# Nanobody designs against FAD assembly factor SdhE

Target, SdhE: MTAVNTSTFSHQSDPHRRARLRWRARRGLLENDIIVERFFNRYETELSDDDVGALTQLFELPDNDLMDLLLARKEPEGALDVPSVRHVLSLLRAV

Starting nanobody, numbered sequentially along its chain: EVQLVESGGGTVQPGGSLRLSCEVSGTGFTIIEMGWDRQAPGKQRELVATIQSNGRINYADSVKGRFAISRDKDKNTVYLEMNNLKPEDTAVYYCDVLTWNLGLGPYPESWGQGTQVTVSS

Predicted structure:
Amino acid sequence: MTAVNTSTFSHQSDPHRRARLRWRARRGLLENDIIVERFFNRYETELSDDDVGALTQLFELPDNDLMDLLLARKEPEGALDVPSVRHVLSLLRAV
Amino acid sequence: EVQLVESGGGTVQPGGSLRLSCEVSGTGFTIIEMGWDRQAPGKQRELVATIQSNGRINYADSVKGRFAISRDKDKNTVYLEMNNLKPEDTAVYYCDVLTWNLGLGPYPESWGQGTQVTVSS
Repeated sequence: MTAVNTSTFSHQSDPHRRARLRWRARRGLLENDIIVERFFNRYETELSDDDVGALTQLFELPDNDLMDLLLARKEPEGALDVPSVRHVLSLLRAV
Repeated sequence: EVQLVESGGGTVQPGGSLRLSCEVSGTGFTIIEMGWDRQAPGKQRELVATIQSNGRINYADSVKGRFAISRDKDKNTVYLEMNNLKPEDTAVYYCDVLTWNLGLGPYPESWGQGTQVTVSS
């Protein structure tokens, strides 16, 4: 009855997974979309699995919260105040 | 582990409608995103529509305005309402989920056996 296929390959080994991350990052706010597109154009093929996890946490934020972080209006707090999130955020801010 | 049951496919005439559903069950994971991919014969699998756990929805440009994805909040069931179907929508449609599962590396992607959608005159 239930049949499932599962990919546990690294992010970089699967073009579909890479496209899916970019798909998930689309926000609909122009400033966010410009920054995110520059980021993926520069870094898409260099992201580690830890980077992907941190980006996924950031991309689950409401659009205005993500915007504030990208524009350095605020810094990561609580669960987001971890080295992996600070790392990818620094890359996002520099593009 | 993730378990997926896809249903709702079939054969319709151009302009017709179908409703796909996918029930996702299992334990040991958190669903980040649910959605649908499709693969036509001889083509690569492509994303069709997704709904994230935070409610954000994305569509492929080729289906925007014709397809609607939705989720049952009480269970992990995702639906794809497909309207104004065209021959180019003919494909096997896969329910596709992205999960958070510590210990499996990057977020695992799981998909089912697929359900055939055929649009022919």

All structures and binding outcomes here were computed by a model, and none was measured.

## Thr50→Lys

Thr50→Lys, in the nanobody's CDR2, was predicted to impair binding. Neither the starting sequence nor this design could be placed reliably on the target, so contacts offered no explanation.

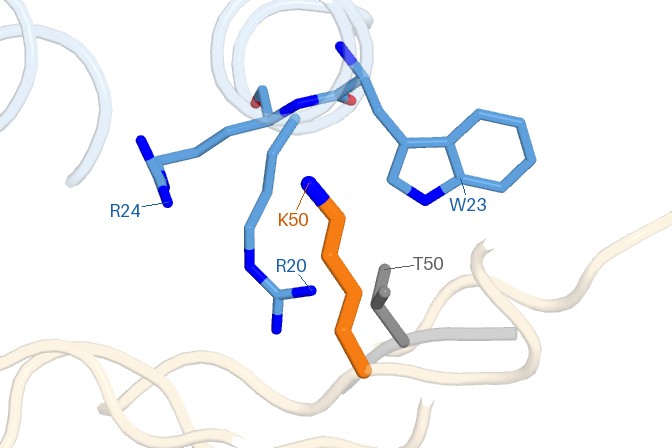
Thr50→Lys near target Arg20, Trp23 and Arg24, with the old side chain gray, the new one orange and target residues blue. Here and below, any dashes link polar atoms that lie close in one sampled model; the description keeps to bonds found in a majority of the models.

## Tyr59→Lys/Leu98→Gly/Tyr107→Phe

Predicted affinity was lower with Tyr59→Lys in CDR2 and Leu98→Gly/Tyr107→Phe in CDR3. The binding mode remained uncertain, and no single swap could be blamed.

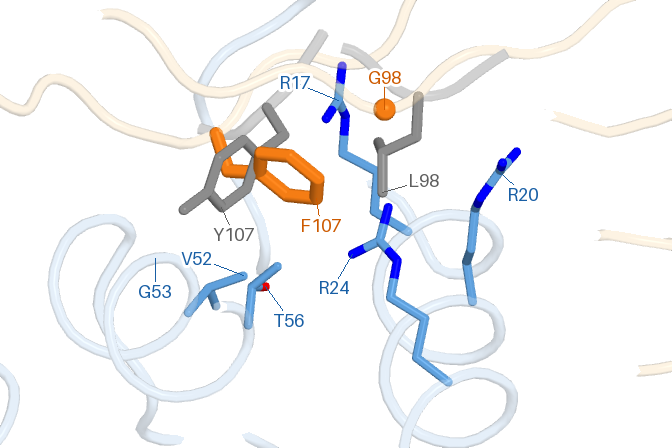
Tyr107→Phe and Leu98→Gly with target Arg17, Arg20, Arg24 and Thr56.

## Ile32→Ser/Asn54→Tyr/Leu104→Ile

Ile32→Ser/Asn54→Tyr/Leu104→Ile, one swap in each CDR, made the modelled interaction weaker. Again there was no dependable complex to interpret.

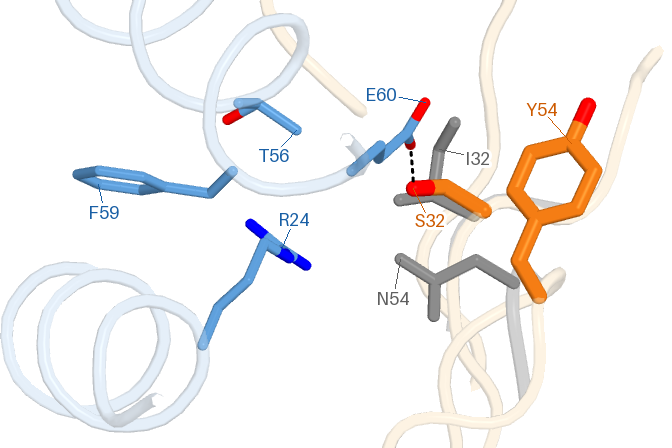
Ile32→Ser and Asn54→Tyr with target Arg24, Thr56, Phe59 and Glu60.

## Asp96→Glu/Leu104→Gln

The CDR3 pair Asp96→Glu/Leu104→Gln was predicted to be tolerated, with no gain. It lengthened an acid and made a hydrophobic residue polar, but the nanobody's placement stayed unresolved.

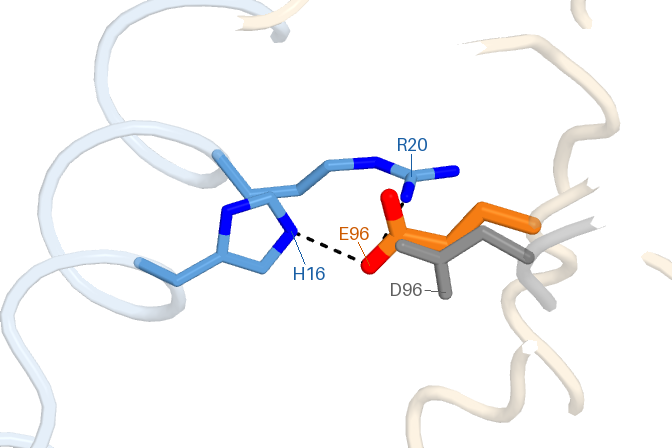
Asp96→Glu with target His16 and Arg20.

## Arg56→Leu

Arg56→Leu, in CDR2, left predicted affinity about level. Trading this positive charge for an aliphatic group was not enough to define an interface.

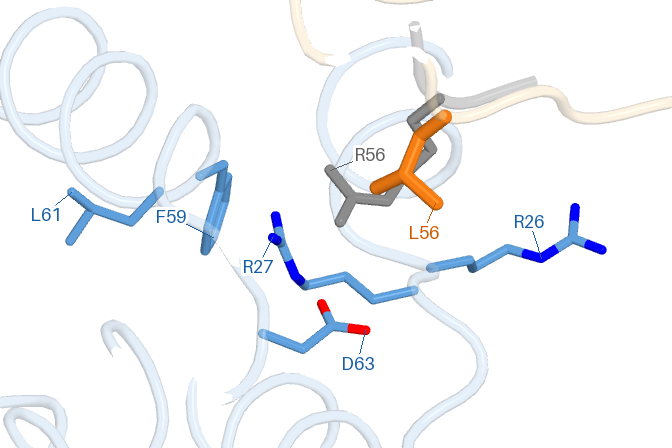
Arg56→Leu with target Arg26, Arg27 and Asp63.

## Pro106→Gln/Tyr107→Val

The modelled interaction was essentially unchanged by Pro106→Gln/Tyr107→Val. Removing a rigid proline and an aromatic ring from CDR3 yielded no trustworthy binding mode, and the starting sequence remained the parent sequence.

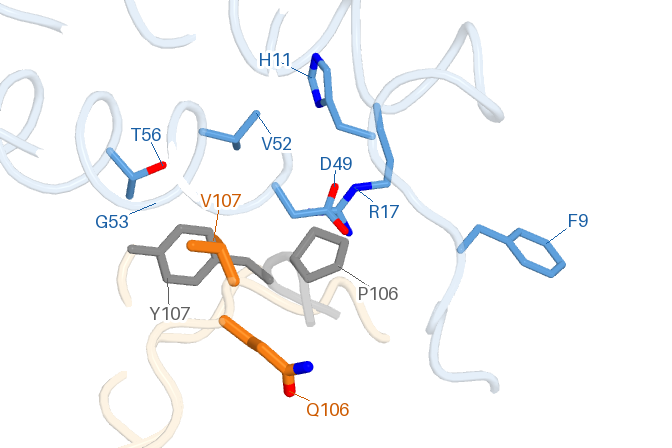
Tyr107→Val and Pro106→Gln with target Arg17, Val52, Gly53 and Thr56.

## Arg56→Tyr/Asn58→Arg

With Arg56→Tyr/Asn58→Arg in CDR2, the modelled interaction got stronger, and this design became the parent sequence. A defined interface now appeared. Tyr56 lay against target Arg27, while Arg58 hydrogen-bonded to the backbone of target Trp23 and rested on Trp23 and Arg26, despite sharing the latter's charge.

An aromatic ring can stack on an arginine without repelling it, and arginine's long side chain can cover a tryptophan while donating a hydrogen bond. Either could have helped, since the swaps came together.

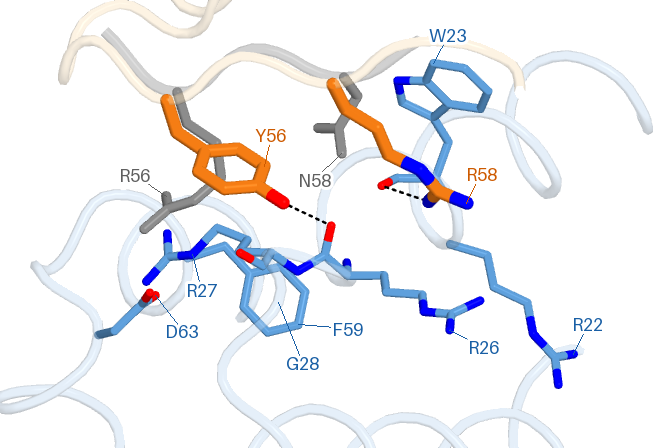
Arg56→Tyr and Asn58→Arg with target Trp23, Arg26 and Arg27.

## Tyr56→Arg/Pro108→Val

Tyr56→Arg/Pro108→Val scored below the parent sequence in predicted binding. Arg56 formed a salt bridge with target Asp63 but brought positive charge against target Arg27, which may have offset it. In CDR3, Pro108 had leaned on target Thr8, whereas valine only grazed target Thr6, and the backbone hydrogen bond from binder Tyr107 to target Arg17 disappeared.

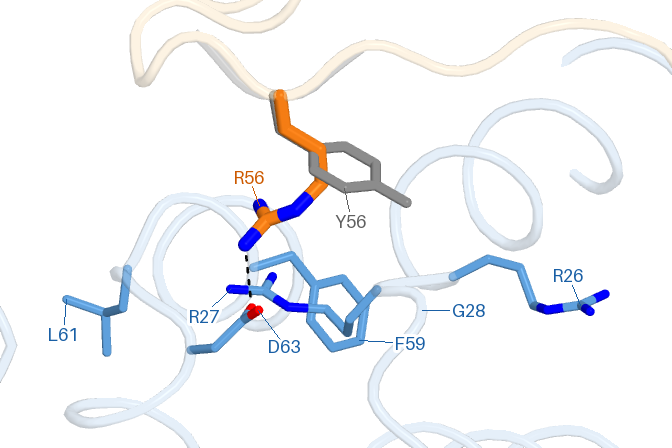
Tyr56→Arg with target Arg26, Arg27 and Asp63.

## Tyr56→Arg/Tyr107→Gln

Tyr56→Arg/Tyr107→Gln was predicted to be damaging, and the complex became uncertain again. The swaps removed the binder's ring against target Arg27 and its ring against target Val52 and Thr56. Either loss might have unsettled the interface.

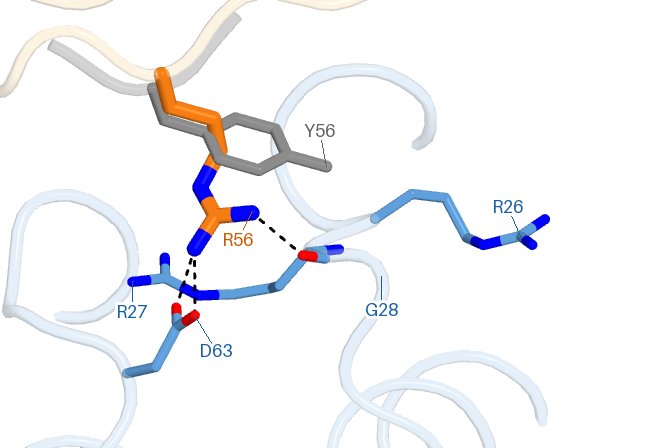
Tyr56→Arg with target Arg26, Arg27, Gly28 and Asp63.

## Asn54→Asp/Tyr56→Arg/Arg58→Asn

Predicted affinity fell with Asn54→Asp/Tyr56→Arg/Arg58→Asn, all in CDR2. Asn54 had hydrogen-bonded to the backbone of target Glu60, but Asp54 found no lasting partner. Arg56 reached the target backbone, though it again sat beside the like-charged target Arg27. Asn58 kept the contacts with target Trp23 and lost those with Arg26. Undoing the earlier beneficial pair probably contributed, leaving the aspartate's own effect unknown.

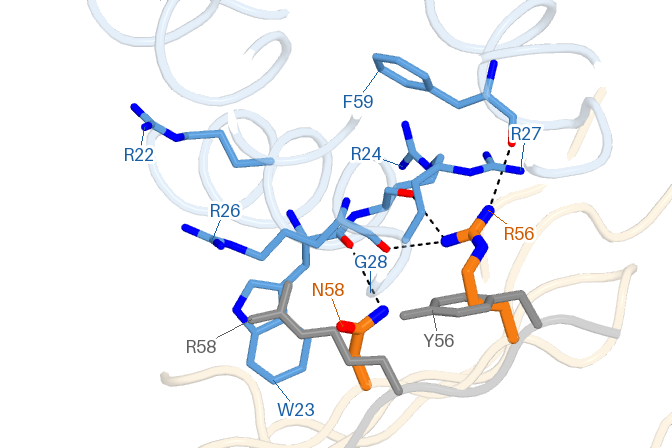
Tyr56→Arg and Arg58→Asn with target Trp23, Arg24, Arg26 and Arg27.

## Thr50→Val

On its own, Thr50→Val weakened the modelled interaction. Valine is nearly the same shape as threonine and still touched target Trp23, but it could not make threonine's hydrogen bond to that residue. Binder Arg58 also lost its bond to the Trp23 backbone. The small hydroxyl therefore seemed to matter, and contacts gained elsewhere did not compensate.

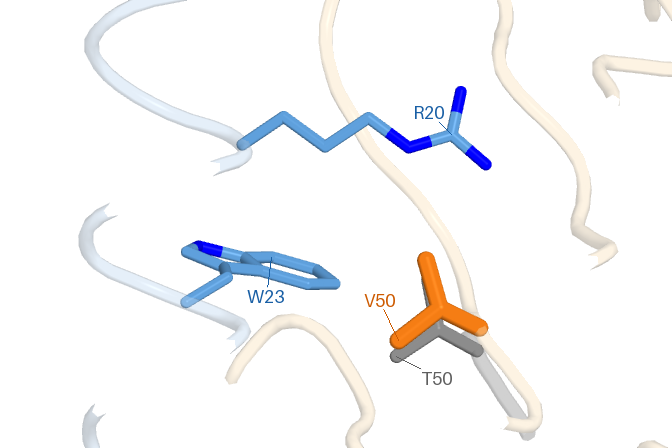
Thr50→Val with target Arg20 and Trp23.

## Tyr56→Gly

Tyr56→Gly was predicted to impair binding. Glycine left no side chain to cover target Arg27, and the nanobody could no longer be positioned reliably. This isolated swap suggested that the ring helped anchor CDR2, although glycine's flexibility may also have hurt.

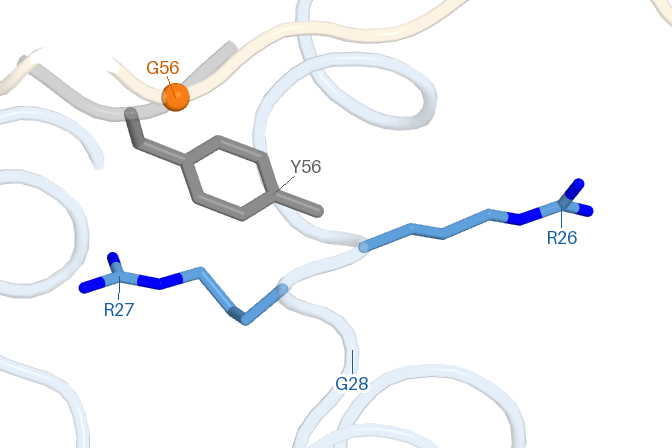
Tyr56→Gly with target Arg26, Arg27 and Gly28.

## Arg58→Phe

Predicted affinity was far lower after Arg58→Phe, and no well-defined complex remained. Arginine had both covered target Trp23 and Arg26 and bonded to the Trp23 backbone. Phenylalanine offers surface but no side-chain donor, so the site appeared to need more than hydrophobic bulk.

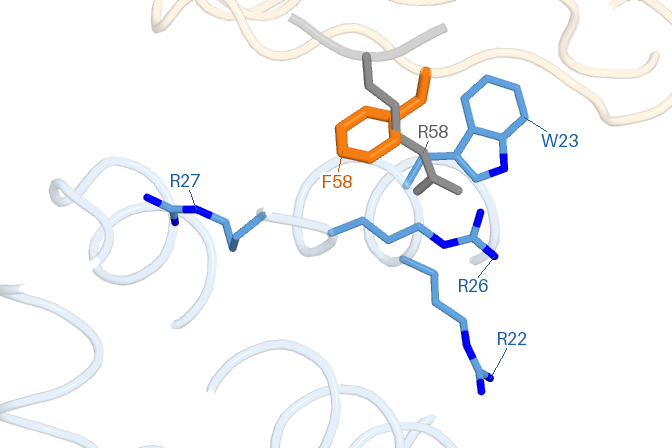
Arg58→Phe with target Trp23, Arg26 and Arg27.

## Glu33→Trp/Thr50→Leu/Ser110→Leu

Glu33→Trp/Thr50→Leu/Ser110→Leu made the modelled interaction weaker. In CDR1, Trp33 lay on target Arg20 and Arg24 but gave up glutamate's salt bridge with Arg20. Leu50 touched more of the target yet lost the hydrogen bond to its Trp23, and Leu110 in CDR3 likewise lost one to target Thr6. Together, the larger hydrophobic groups apparently did not repay the polar bonds, even though binder Asp37 now paired with Arg20.

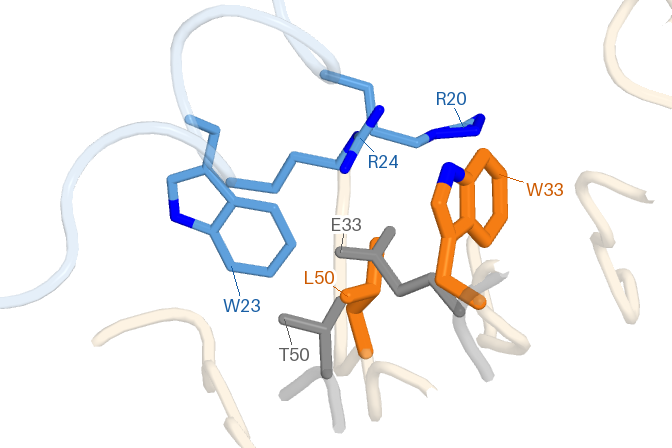
Thr50→Leu and Glu33→Trp with target Arg20, Trp23 and Arg24.

## Thr30→Arg

Thr30→Arg, in CDR1, was predicted to improve binding and was carried forward in the new parent sequence. Threonine had made no consistent contact, whereas the longer, positive arginine formed a salt bridge with target Glu60. That pairing probably explained the gain, which came despite CDR3 losing contacts with target Ser7, Arg17 and Val52.

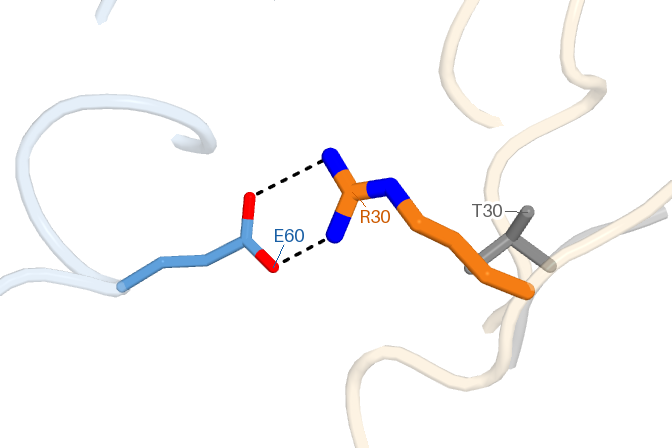
Thr30→Arg with target Glu60.

## Arg30→His/Glu33→Trp/Leu98→Gln

Arg30→His/Glu33→Trp/Leu98→Gln scored far below the parent sequence in predicted binding. Histidine, shorter and mostly neutral, only brushed target Glu60, and Trp33 again forfeited the salt bridge with target Arg20. Gln98 hydrogen-bonded to target Arg24, where leucine had packed. The nanobody also shifted, bringing its Arg45 near the like-charged Arg20. The lost charge pairs were plausible causes, but the swaps could not be separated.

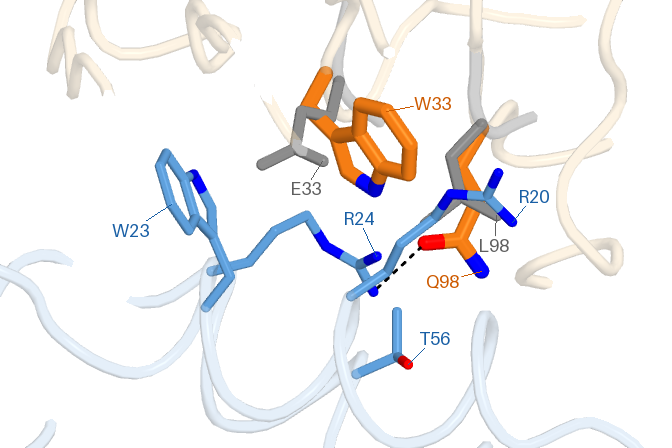
Glu33→Trp and Leu98→Gln with target Arg20, Trp23 and Arg24.

## Arg58→His

The modelled interaction got weaker with Arg58→His. Histidine still rested on target Trp23 and Arg26, hydrogen-bonded to both backbones and avoided the like-charge pairing, so its own contacts did not explain the drop. Binder Thr50, however, lost its bond to Trp23, suggesting that arginine better supported the neighboring contacts.

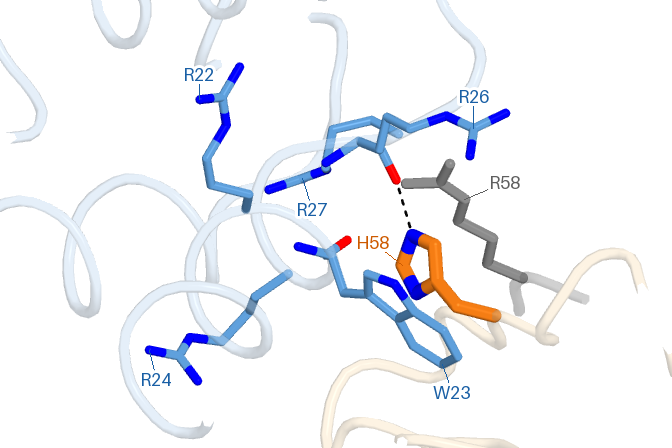
Arg58→His with target Trp23, Arg24, Arg26 and Arg27.

## Glu33→Val/Tyr56→Phe/Trp100→Phe

Glu33→Val/Tyr56→Phe/Trp100→Phe lowered predicted affinity. Val33 lost the salt bridge with target Arg20. Phe56 stayed on target Arg27 but, lacking a hydroxyl, dropped the hydrogen bonds that Tyr56 made to target Asp63 in the parent sequence. In CDR3, Phe100 failed to keep tryptophan's hold on target Gly53, Thr56 and Gln57. Any of these losses could have contributed.

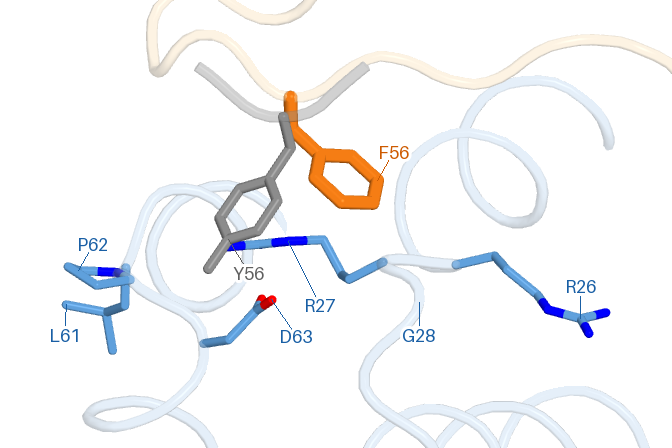
Tyr56→Phe with target Arg26, Arg27 and Asp63.

## Asn54→Asp/Pro106→Gly/Pro108→Leu

Asn54→Asp/Pro106→Gly/Pro108→Leu was predicted to be advantageous and was kept. Asp54 exchanged asparagine's hydrogen bonds to the backbone of target Phe59 and Glu60 for a salt bridge with target Arg27. Gly106 gave up proline's contact with target Gly53, and Leu108 settled on target Thr6, whereas Pro108 had touched target Phe9 and Arg17.

Binder Glu33 also gained a salt bridge with target Arg24, while binder Tyr56 let go of target Asp63. Better charge matching and a freer CDR3 may both have helped. Asp54 had found no partner alongside Arg56 and Asn58, so its role probably depended on its neighbors.

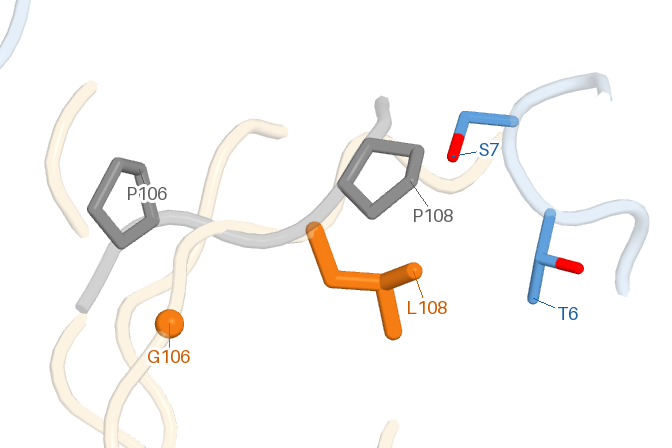
Pro108→Leu and Pro106→Gly with target Thr6 and Ser7, the old binder laid onto the new pose.

## The best design and what SdhE asks of a binder

That last design was the best overall, carrying Thr30→Arg/Asn54→Asp/Arg56→Tyr/Asn58→Arg/Pro106→Gly/Pro108→Leu. Its predicted affinity was far higher than that of the starting nanobody, and its interface was modelled with confidence.

Final nanobody: EVQLVESGGGTVQPGGSLRLSCEVSGTGFRIIEMGWDRQAPGKQRELVATIQSDGYIRYADSVKGRFAISRDKDKNTVYLEMNNLKPEDTAVYYCDVLTWNLGLGGYLESWGQGTQVTVSS

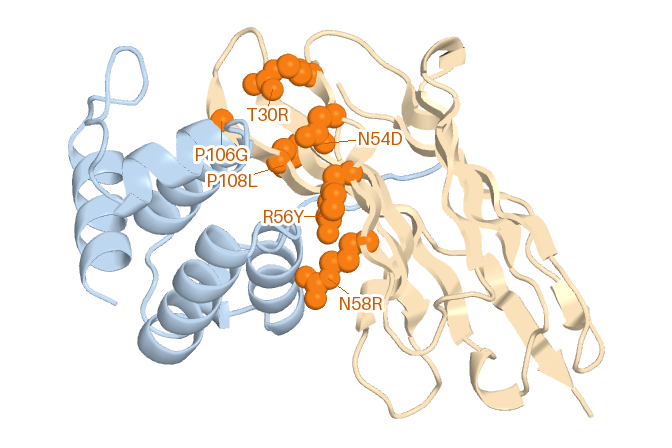
The whole final complex, with the target pale blue, the binder pale orange and side chains that differ from the start as orange spheres.

The predictions favored acidic binder residues facing the target's arginines: Glu33 against Arg20 and Arg24, Asp96 and Glu109 against Arg20, and Asp54 against Arg27. Target Glu60 called for the opposite charge, supplied by the long Arg30. Around target Trp23 and Arg27, the preferred binder side chains combined packing with hydrogen bonding: a small hydroxyl at 50, tyrosine at 56 and arginine at 58. Of these positions, 30, 50, 56 and 58 were supported by single swaps.

Other support in the final model came from binder Leu47 on target His16, Arg20 and Trp23, Leu98 on target Arg24, and Tyr107 on target Thr56, Gln57 and Glu60. Binder Glu109 and Trp111 paired backbone to backbone with the target's N-terminal segment.

The predictions argued against glycine or arginine at binder position 56, phenylalanine or histidine at 58, and loss of the hydroxyl at 50. Less directly, they disfavored removing the acid at 33. On this charged surface, they generally did not reward trading a hydrogen bond or salt bridge for hydrophobic contact alone.